The target is a peptidyl-prolyl cis-trans isomerase: MSENTNPIATIETTKGQMTLELWKDIAPGTVNNFTKLANEKFYDGTCFHRIMAGFMIQGGDPQTKDQSLQDLWGTGGPGHTIKAEFNERPHVRGVISMARSASPDSAGSQFFICLDNASFLDGQYTAFGTLSSGDDVLVDIGNTPVESSNSGENSKPKERIEVTSIRVS

Our starting binder is a nanobody of 118 residues: EVKLVESGGGLVQPGGSLRLSCAASGFDFRLLRLGWYRQTPGKQRDLVADIDPLGTTKYGDSVKGRFTISRDNTKNTVYLQMNSLKPEDTAVYYCAARDVFSDDEYYWGQGTQVTVSS

Backbone model:
């Protein structure tokens, strides 16, 4: 019965609200880090700075609070890293997982939410939760028109999709 | 560390074709965004083509319709098929790779010379 006590993240965005069940038993360090950052308002005013249609939406860089830092968006974090907690949960639509660099233990604050199956990530990225409500909001965000980023990727949203808050209960 | 080894460059007449290959090792190939860039002396490297893990491609304007990027995840290899070559395609061509979630660090091959000349 206590199995239903997984934390619930509520992500408020300019497109609406999403809720996610966080898998504390599967990725405890990751869920604790995300919860701490969220409830300390670390994510407030960030945006989803990278949207790849048919793949994922990515956010959680504190530099995205500052539009003058656009050339650096995607490089920021909370000043620390966490260890990888790779697991058997598949990366399917609605799964939230930690972005990282090439080192497995390089995740900090940036996360992504899958728009579709991305099984090539399984076992190599820390999946730590899944969407429990707000799929229509995820659709709206994922369909945001994009333009070329500085790296030439078609992923820079033409419209700011602000994360006004994330709270975990 | 990602290691990239290019092959297939050379001398070709205008209108001819070449196929470049780039074998990658040292990282899970399926997680790599891969690309080809080219450089002439005194200029910056320009994007020729790239391909992400989902197979989505992007091309530089000057090569659209003539060049095709593809990848073979079973051989850990990315290809550039270059058709209808022009003298202005002469350059050193570099294979490039990066992690799908990192925008700030490219791994580069040593480059392969393509020369289009009569």
């Amino acid at each position: 019965m206590s199995e239903n006590t997984n934390p619930i993240a509520t992500i408020e965005t300019t497109k609406g609200q999403m809720t996610l069940e966080l898998w504390k038993d599967i990725a405890p360090g990751t869920v604790n880090n995300f919860t701490k950052l969220a409830n300390e308002k670390f994510y407030d005013g960030t945006c989803f700075h990278r949207i790849m249609a048919g793949f994922m939406i990515q956010g959680g860089d504190p530099q995205t609070k500052d539009q003058s830092l656009q050339d650096l968006w995607g490089t920021g974090g909370p000043g620390h890293t966490i260890k990888a907690e790779f697991n058997e949960r598949p990366h399917v639509r609605g799964v939230i997982s930690m972005a990282r660099s090439a080192s497995p233990d390089s995740a900090g604050s940036q996360f992504f939410i899958c728009l579709d199956n991305a099984s090539f990530l399984d076992g190599q990225y820390t999946a730590f939760g899944t969407l429990s409500s707000g799929d229509d909001v995820l659709v709206d965000i994922g369909n945001t028109p994009v333009e070329s980023s500085n790296s030439g990727e078609n992923s820079k949203p033409k419209e700011r999709i602000e994360v006004t808050s994330i709270r975990v209960s | 560390e990602v290691k990239l080894v290019e092959s297939g460059g050379g001398l070709v007449q205008p209108g001819g074709s070449l196929r470049l290959s780039c074998a990658a090792s040292g990282f899970d190939f399926r997680l790599l965004r891969l690309g080809w860039y080219r450089q002439t002396p005194g200029k910056q490297r320009d994007l020729v083509a790239d391909i992400d893990p989902l197979g989505t491609t992007k091309y530089g304007d000057s090569v659209k319709g003539r060049f095709t990027i593809s990848r073979d995840n079973t051989k850990n290899t990315v290809y550039l098929q270059m058709n209808s070559l022009k003298p202005e395609d002469t350059a050193v061509y570099y294979c490039a790779a990066r992690d799908v979630f990192s925008d700030d660090e490219y791994y580069w091959g040593q480059g392969t010379q393509v020369t289009v000349s009569s």

The site offers a hydrophobic patch, including Phe55, Met56, Phe112, Phe120 and Leu121, along with polar residues such as Arg50, Gln58, Ser151 and Glu153. Numbering runs sequentially along each chain, with no antibody scheme. Every structure and every effect on binding here is a computed prediction, and none is measured.

A script makes each substitution on the best binder so far, the incumbent. At the outset, our nanobody has no reliable placement on the target.

We begin in CDR3 with V100E, and without a pose we can assign Val100 no partners. The design underperforms in silico, so valine stays. This variant is also unplaced, leaving no contacts to explain the result.

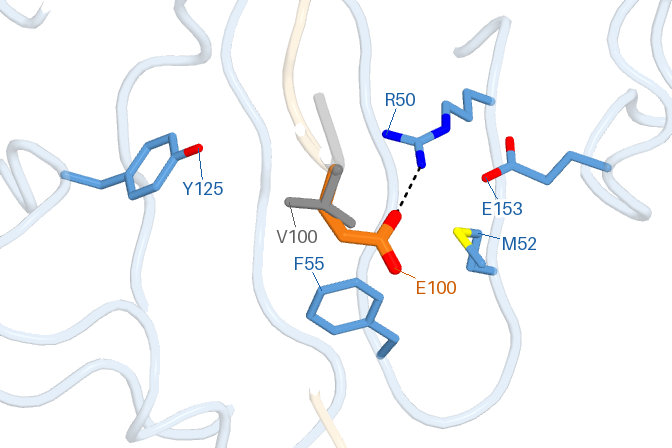
V100E is shown with the old side chain in gray, the new one in orange, and target residues, including Arg50, Phe55 and Glu153, in blue. Throughout, dashed lines are the polar contacts of just the one model drawn; a bond that most other predictions lack is treated as absent in the text.

Next come K58T in CDR2 and D103T in CDR3, again with no known partners. The predicted effect is essentially neutral. The pose remains uncertain, and we keep the starting sequence.

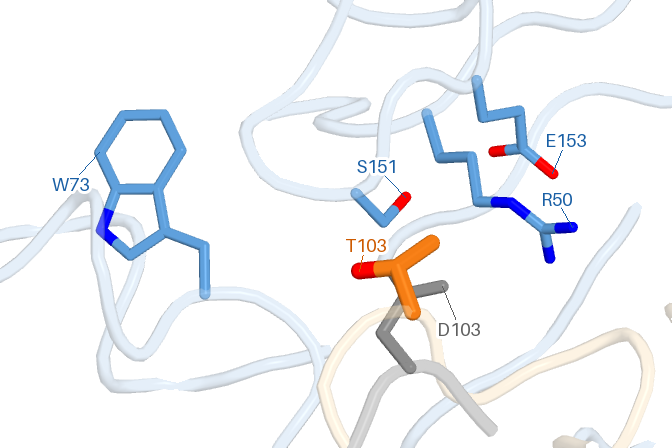
D103T appears beside target Arg50, Trp73, Ser151 and Glu153.

Now take D52N, which turns a CDR2 carboxylate of the still unplaced binder into an amide. This design is far superior by the score and becomes the incumbent. A pose emerges, although Asn52 only grazes target Met52. The benefit may come from removing a charge that is costly to bury near a hydrophobic side chain.

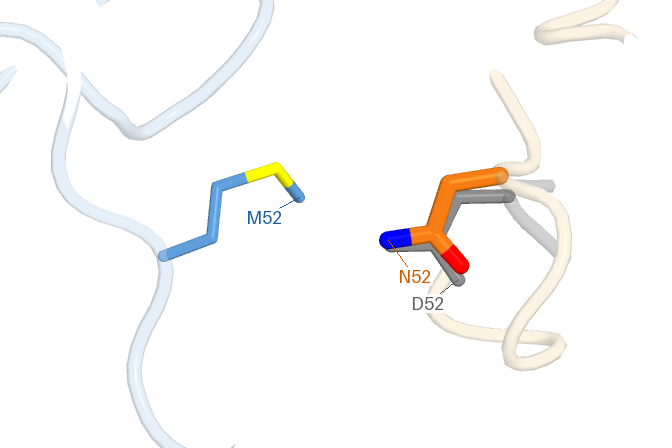
The binder's D52N is drawn with target Met52.

Let us combine L54I, D99R and S102I. In CDR2, Leu54 rests on target Phe55 and Phe120. In CDR3, Asp99 forms a salt bridge with target Arg100, touches Ser101 and hydrogen-bonds to Tyr125, while binder Ser102 brushes target Arg100 and Ser101. The predicted effect is strongly negative, and the incumbent stands. The pose is lost. An arginine facing target Arg100 could be repelled, but either isoleucine might also contribute.

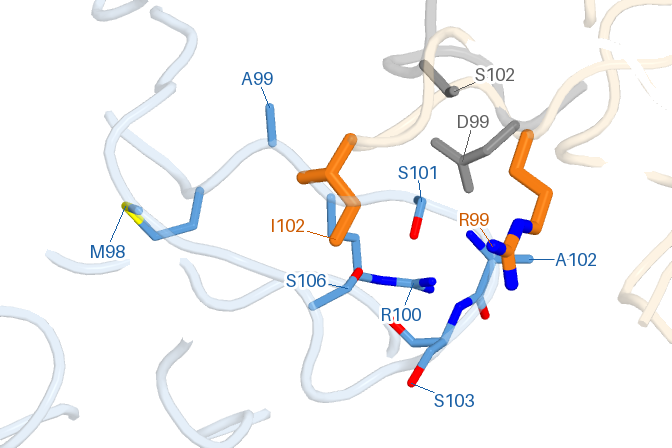
S102I and D99R are laid onto the earlier design's pose, near target Arg100, Ser101 and Ala102.

What about P53V with D104N? Pro53 in CDR2 lies against target Phe120, and Asp104 in CDR3 against target Thr75. The pair outperforms the incumbent in silico, and we carry both forward. Val53 reaches target Phe55 as well as Phe120, and Asn104 keeps the Thr75 contact. Binder Arg98 gains packing on target Ser151, while binder Asp103 and Glu105 lose contacts with target Gly74 and Ser101, respectively. Broader coverage of the aromatic patch may help, as may shedding another charge.

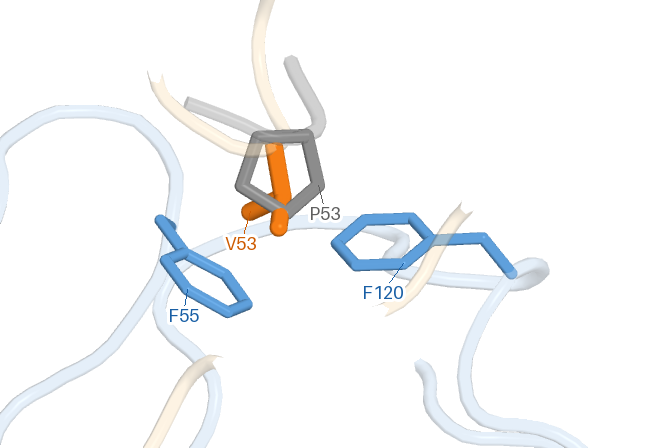
P53V is shown with target Phe55 and Phe120.

We then try V53A and D103S. Val53 spans those two target rings, while Asp103 skims target Trp73 and Ser151. By the score the design is far inferior, and we discard it. It has no dependable pose. Alanine may be too short to cover the rings, though we cannot separate that from the serine's effect.

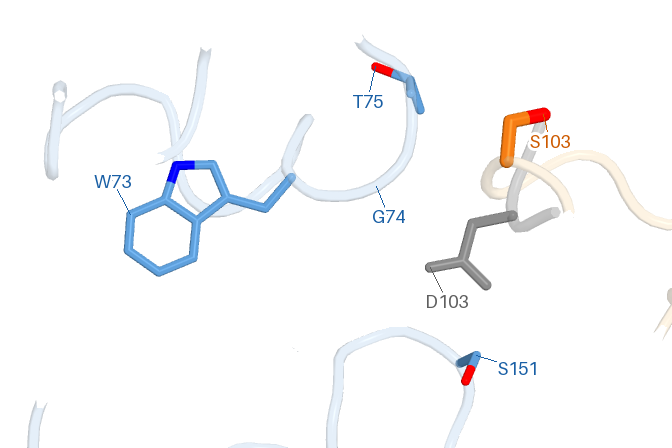
D103S appears with target Trp73, Gly74, Thr75 and Ser151.

Consider S102A with D103E. Ser102 sits against target Ser101, and Asp103 has only those glancing contacts. Here the predicted effect is positive, giving us a new incumbent. Ala102 retains the contact with target Ser101. Glu103 makes a salt bridge to target Arg50 and a hydrogen bond to Ser151, despite the like charge of target Glu153 nearby. Binder Phe101 gains packing on target Gln58, while Arg98 loses its packing on target Ser151. Glutamate's extra methylene plausibly supplies useful reach, although the credit belongs to the pair.

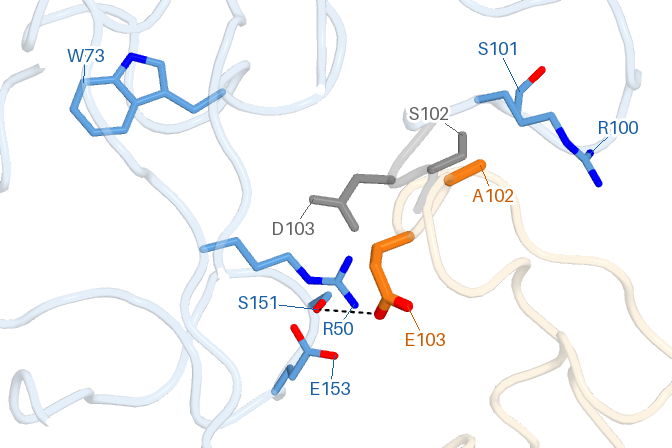
D103E and S102A are drawn among target Arg50, Ser101, Ser151 and Glu153.

Staying in CDR3, we have R98K and V100K. Arg98 hydrogen-bonds to the backbone of target Ser151. Val100 leans on target Phe55 and hydrogen-bonds through its own backbone to target Arg50. The design underperforms heavily in silico and is dropped. The binder can no longer be placed with confidence. Both charged replacements for Val100 accompany setbacks, suggesting a nonpolar preference, though losing Arg98 could matter too.

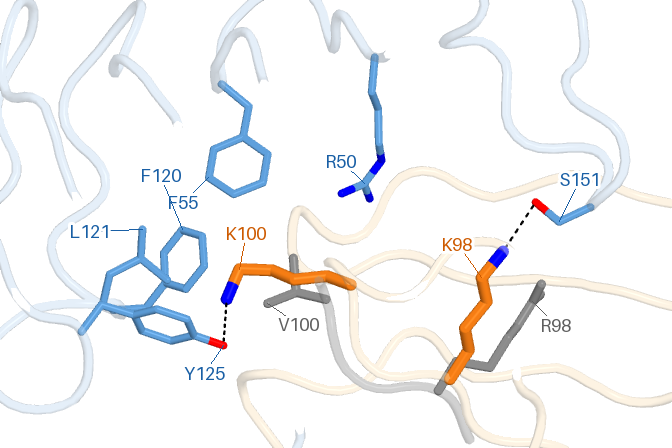
V100K and R98K are shown with target Arg50, Phe55 and Ser151.

Over in CDR1, R30I replaces an arginine that lies against target Phe120. The result is inferior by the score, so arginine stays. Ile30 still touches that ring, while binder Asp28 loses its packing on target Gln124. Those modest changes do not clearly explain the decline.

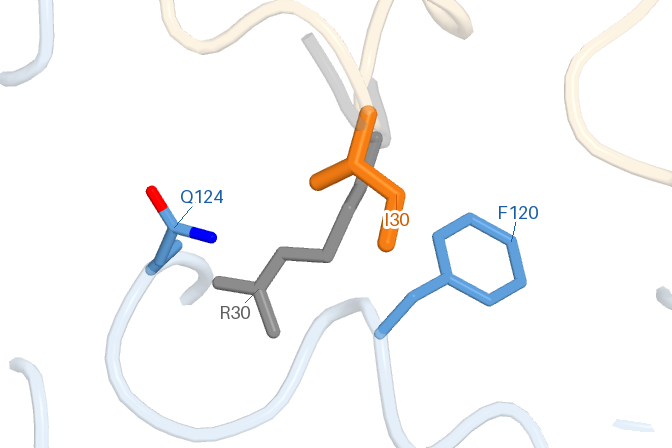
R30I appears beside target Phe120 and Gln124.

Now we pair D28T with A102N. Asp28 both packs against and hydrogen-bonds to target Gln124, and binder Ala102 touches target Ser101. The predicted effect is negative, and neither is kept. Thr28 preserves both interactions, but Asn102 hardly meets target Ser101, which binder Asp99 now contacts. Phe101 also loses its packing on target Gln58. The larger asparagine may shift CDR3, although it is not tested alone.

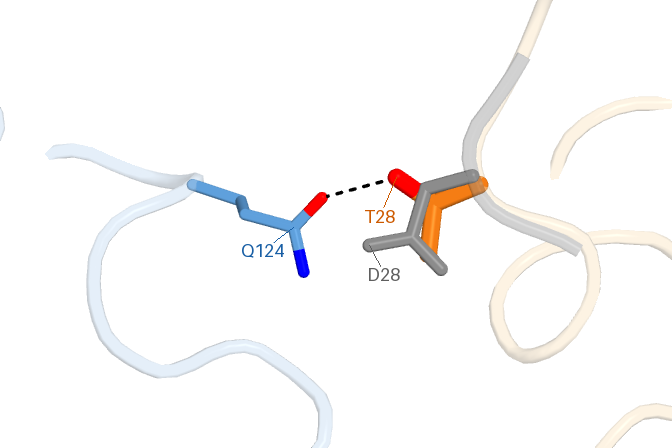
D28T is drawn with target Gln124.

Back in CDR2, we try V53W and L54N. In the incumbent, Val53 touches target Phe120, and Leu54 touches both Phe55 and Phe120. This design underperforms by a wide margin in silico, so we set it aside. Trp53 spreads across target Met52, Phe55 and Phe120, but Asn54 finds no lasting partner. CDR3 contacts shift too, adding hydrogen bonds to target Gln58 and Trp73. The new contacts perhaps cannot repay the loss of leucine, or tryptophan may crowd the interface.

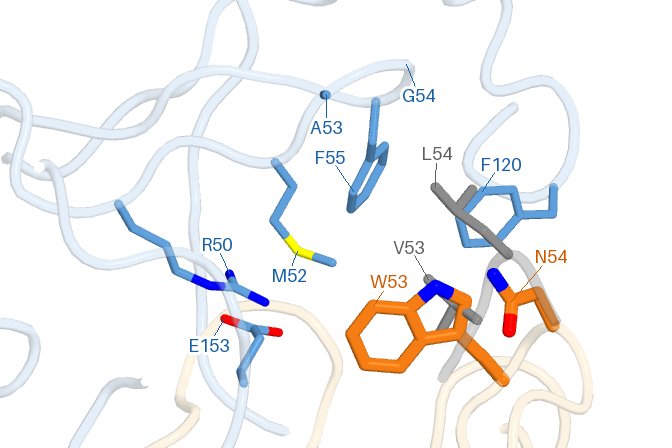
V53W and L54N are shown near target Met52, Phe55 and Phe120.

Take L32Y, D99P and Y106I together. Leu32 in CDR1 has no consistent partner. Asp99 by now only skims target Arg100, Ser101, Ala102 and Tyr125, and Tyr106 in CDR3 grazes target Ser151. The combination is superior by the score, and all three join the incumbent. Tyr32 and Pro99 just brush target Ala102, and Ile106 makes no stable contact. Arg98 regains packing on target Ser151, while binder Phe27 and Asp28 lose contacts with target Ala102 and Gln124. The contacts hardly account for the gain; one possibility is that proline steadies CDR3.

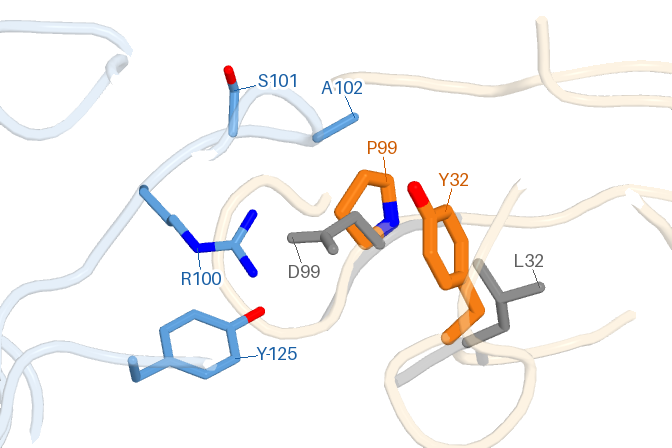
D99P and L32Y appear with target Arg100, Ser101, Ala102 and Tyr125.

With D28L, we replace an aspartate that now scarcely reaches target Gln124. The two designs are about level by the score, so Asp28 remains. Leu28 packs against that glutamine and Arg30 against target Phe120, but binder Leu31 loses its packing on target Leu121. These changes may simply cancel.

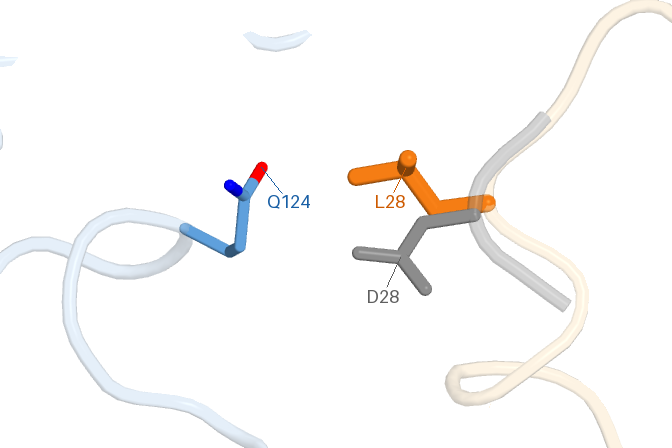
D28L is shown beside target Gln124.

Also in CDR1 is R33Y. Arg33 hydrogen-bonds to the backbone and side chain of target Ser151 and lies against both Ser151 and Glu153. In silico the variant underperforms, and we retain arginine. Tyr33 hydrogen-bonds to target Arg50 and Glu153 and touches Met52, but the bonds to Ser151 vanish, including the one from binder Glu103. Arginine probably suits this polar corner better, and its charge may ease the repulsion between binder Glu103 and target Glu153.

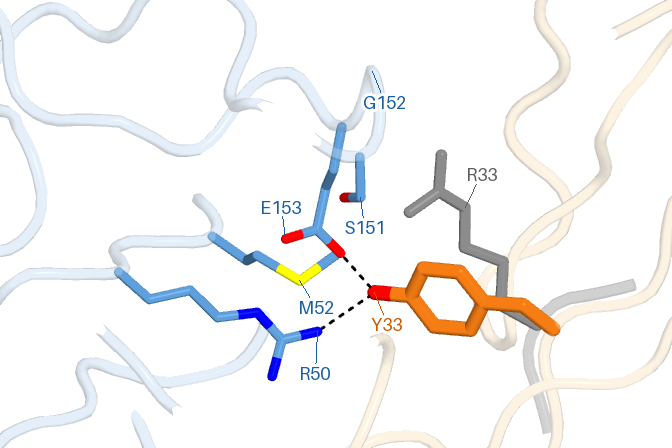
R33Y is drawn with target Arg50, Met52, Ser151 and Glu153.

F29I alters a CDR1 residue with no persistent target contact. Its predicted effect is positive, and we adopt it. Ile29 has no regular partner either, yet binder Phe101 gains packing and a backbone hydrogen bond with target Gln58. Meanwhile, binder Lys58 loses a hydrogen bond to target Ser148 and packing on Gly152. The benefit seems indirect, perhaps arising from how the loops settle.

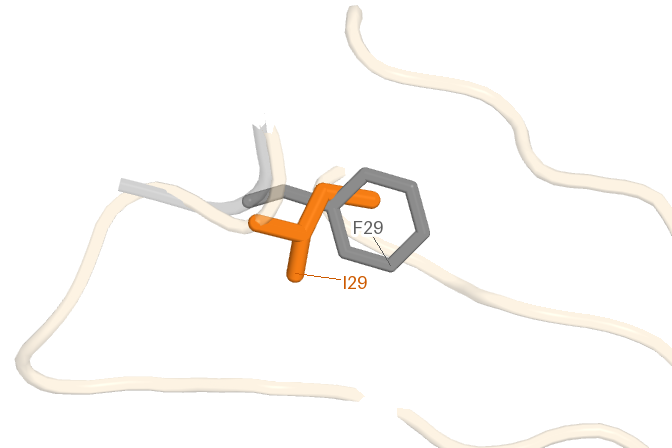
F29I is shown with no target residue close enough to draw.

Now consider K58Y with F101W. Binder Lys58 hydrogen-bonds to the backbone of target Gly152. Phe101 nestles among target Phe55, Met56, Gln58, Ala99, Phe112, Leu121 and Tyr125. The design is far inferior by the score, and the incumbent holds. Tyr58 has no lasting contact, and Trp101 packs against only target Ala99 and Tyr125. The pocket is probably too tight for an indole, although losing the lysine may add to the cost.

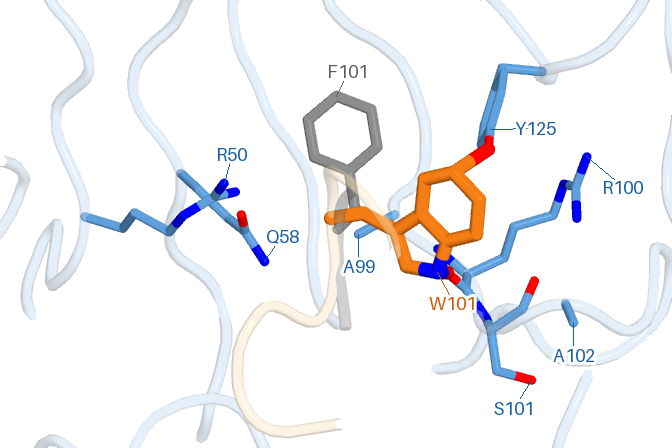
F101W appears among target Arg50, Gln58, Ala99 and Tyr125.

We return to Asp28, which now hydrogen-bonds to target Gln124, with D28H. In silico the design performs much like the incumbent, which we keep. His28 only brushes the glutamine, while Arg30 gains packing on target Phe120. That hydrogen bond therefore looks dispensable.

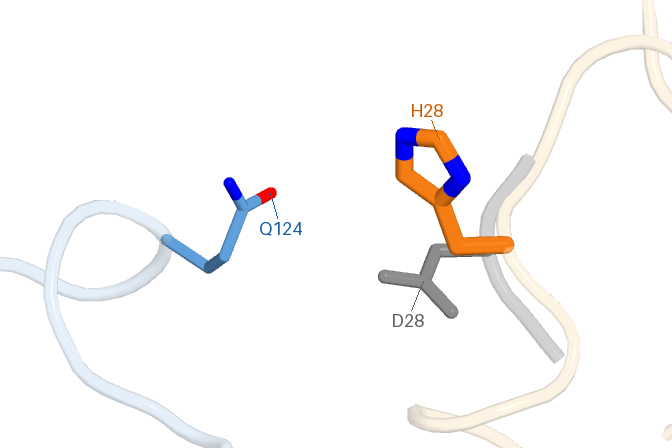
D28H is drawn beside target Gln124.

Our best design overall carries F29I, L32Y, D52N, P53V, D99P, S102A, D103E, D104N and Y106I. It far outperforms the start in silico and has a confidently predicted interface.

Here is its sequence: EVKLVESGGGLVQPGGSLRLSCAASGFDIRLYRLGWYRQTPGKQRDLVADINVLGTTKYGDSVKGRFTISRDNTKNTVYLQMNSLKPEDTAVYYCAARPVFAENEIYWGQGTQVTVSS

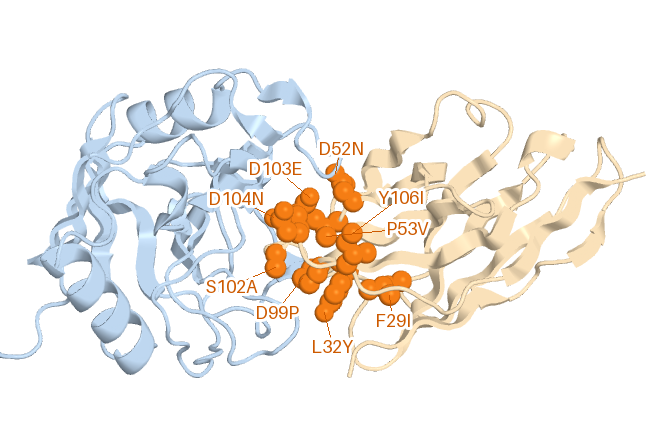
The whole final complex shows the target in pale blue and the binder in pale orange, with side chains that differ from the start as orange spheres.

So what does this target want from a binder? The predictions favor a hydrophobic center, with Phe101 filling the pocket, Val53, Leu54 and Val100 covering the patch around target Phe55, and Leu31 against target Phe120, Leu121, Gln124 and Tyr125. Beside it, they favor long polar side chains: Arg33 for target Ser151 and Glu153, and Glu103 for target Arg50. They also prefer neutral Asn52 and the smaller Ile29 in the binder, although neither makes much contact. The binder's Tyr32, Pro99, Ala102, Asn104 and Ile106 are supported only in combinations, as are Val53 and Glu103, while position 28 looks tolerant.

The predictions argue against glutamate at binder position 100, isoleucine at 30 and tyrosine at 33. With less certainty, because these changes come with others, they discourage positive charge at 99 or 100, larger side chains at 101 or 102, alanine or tryptophan at 53, and a polar residue at 54.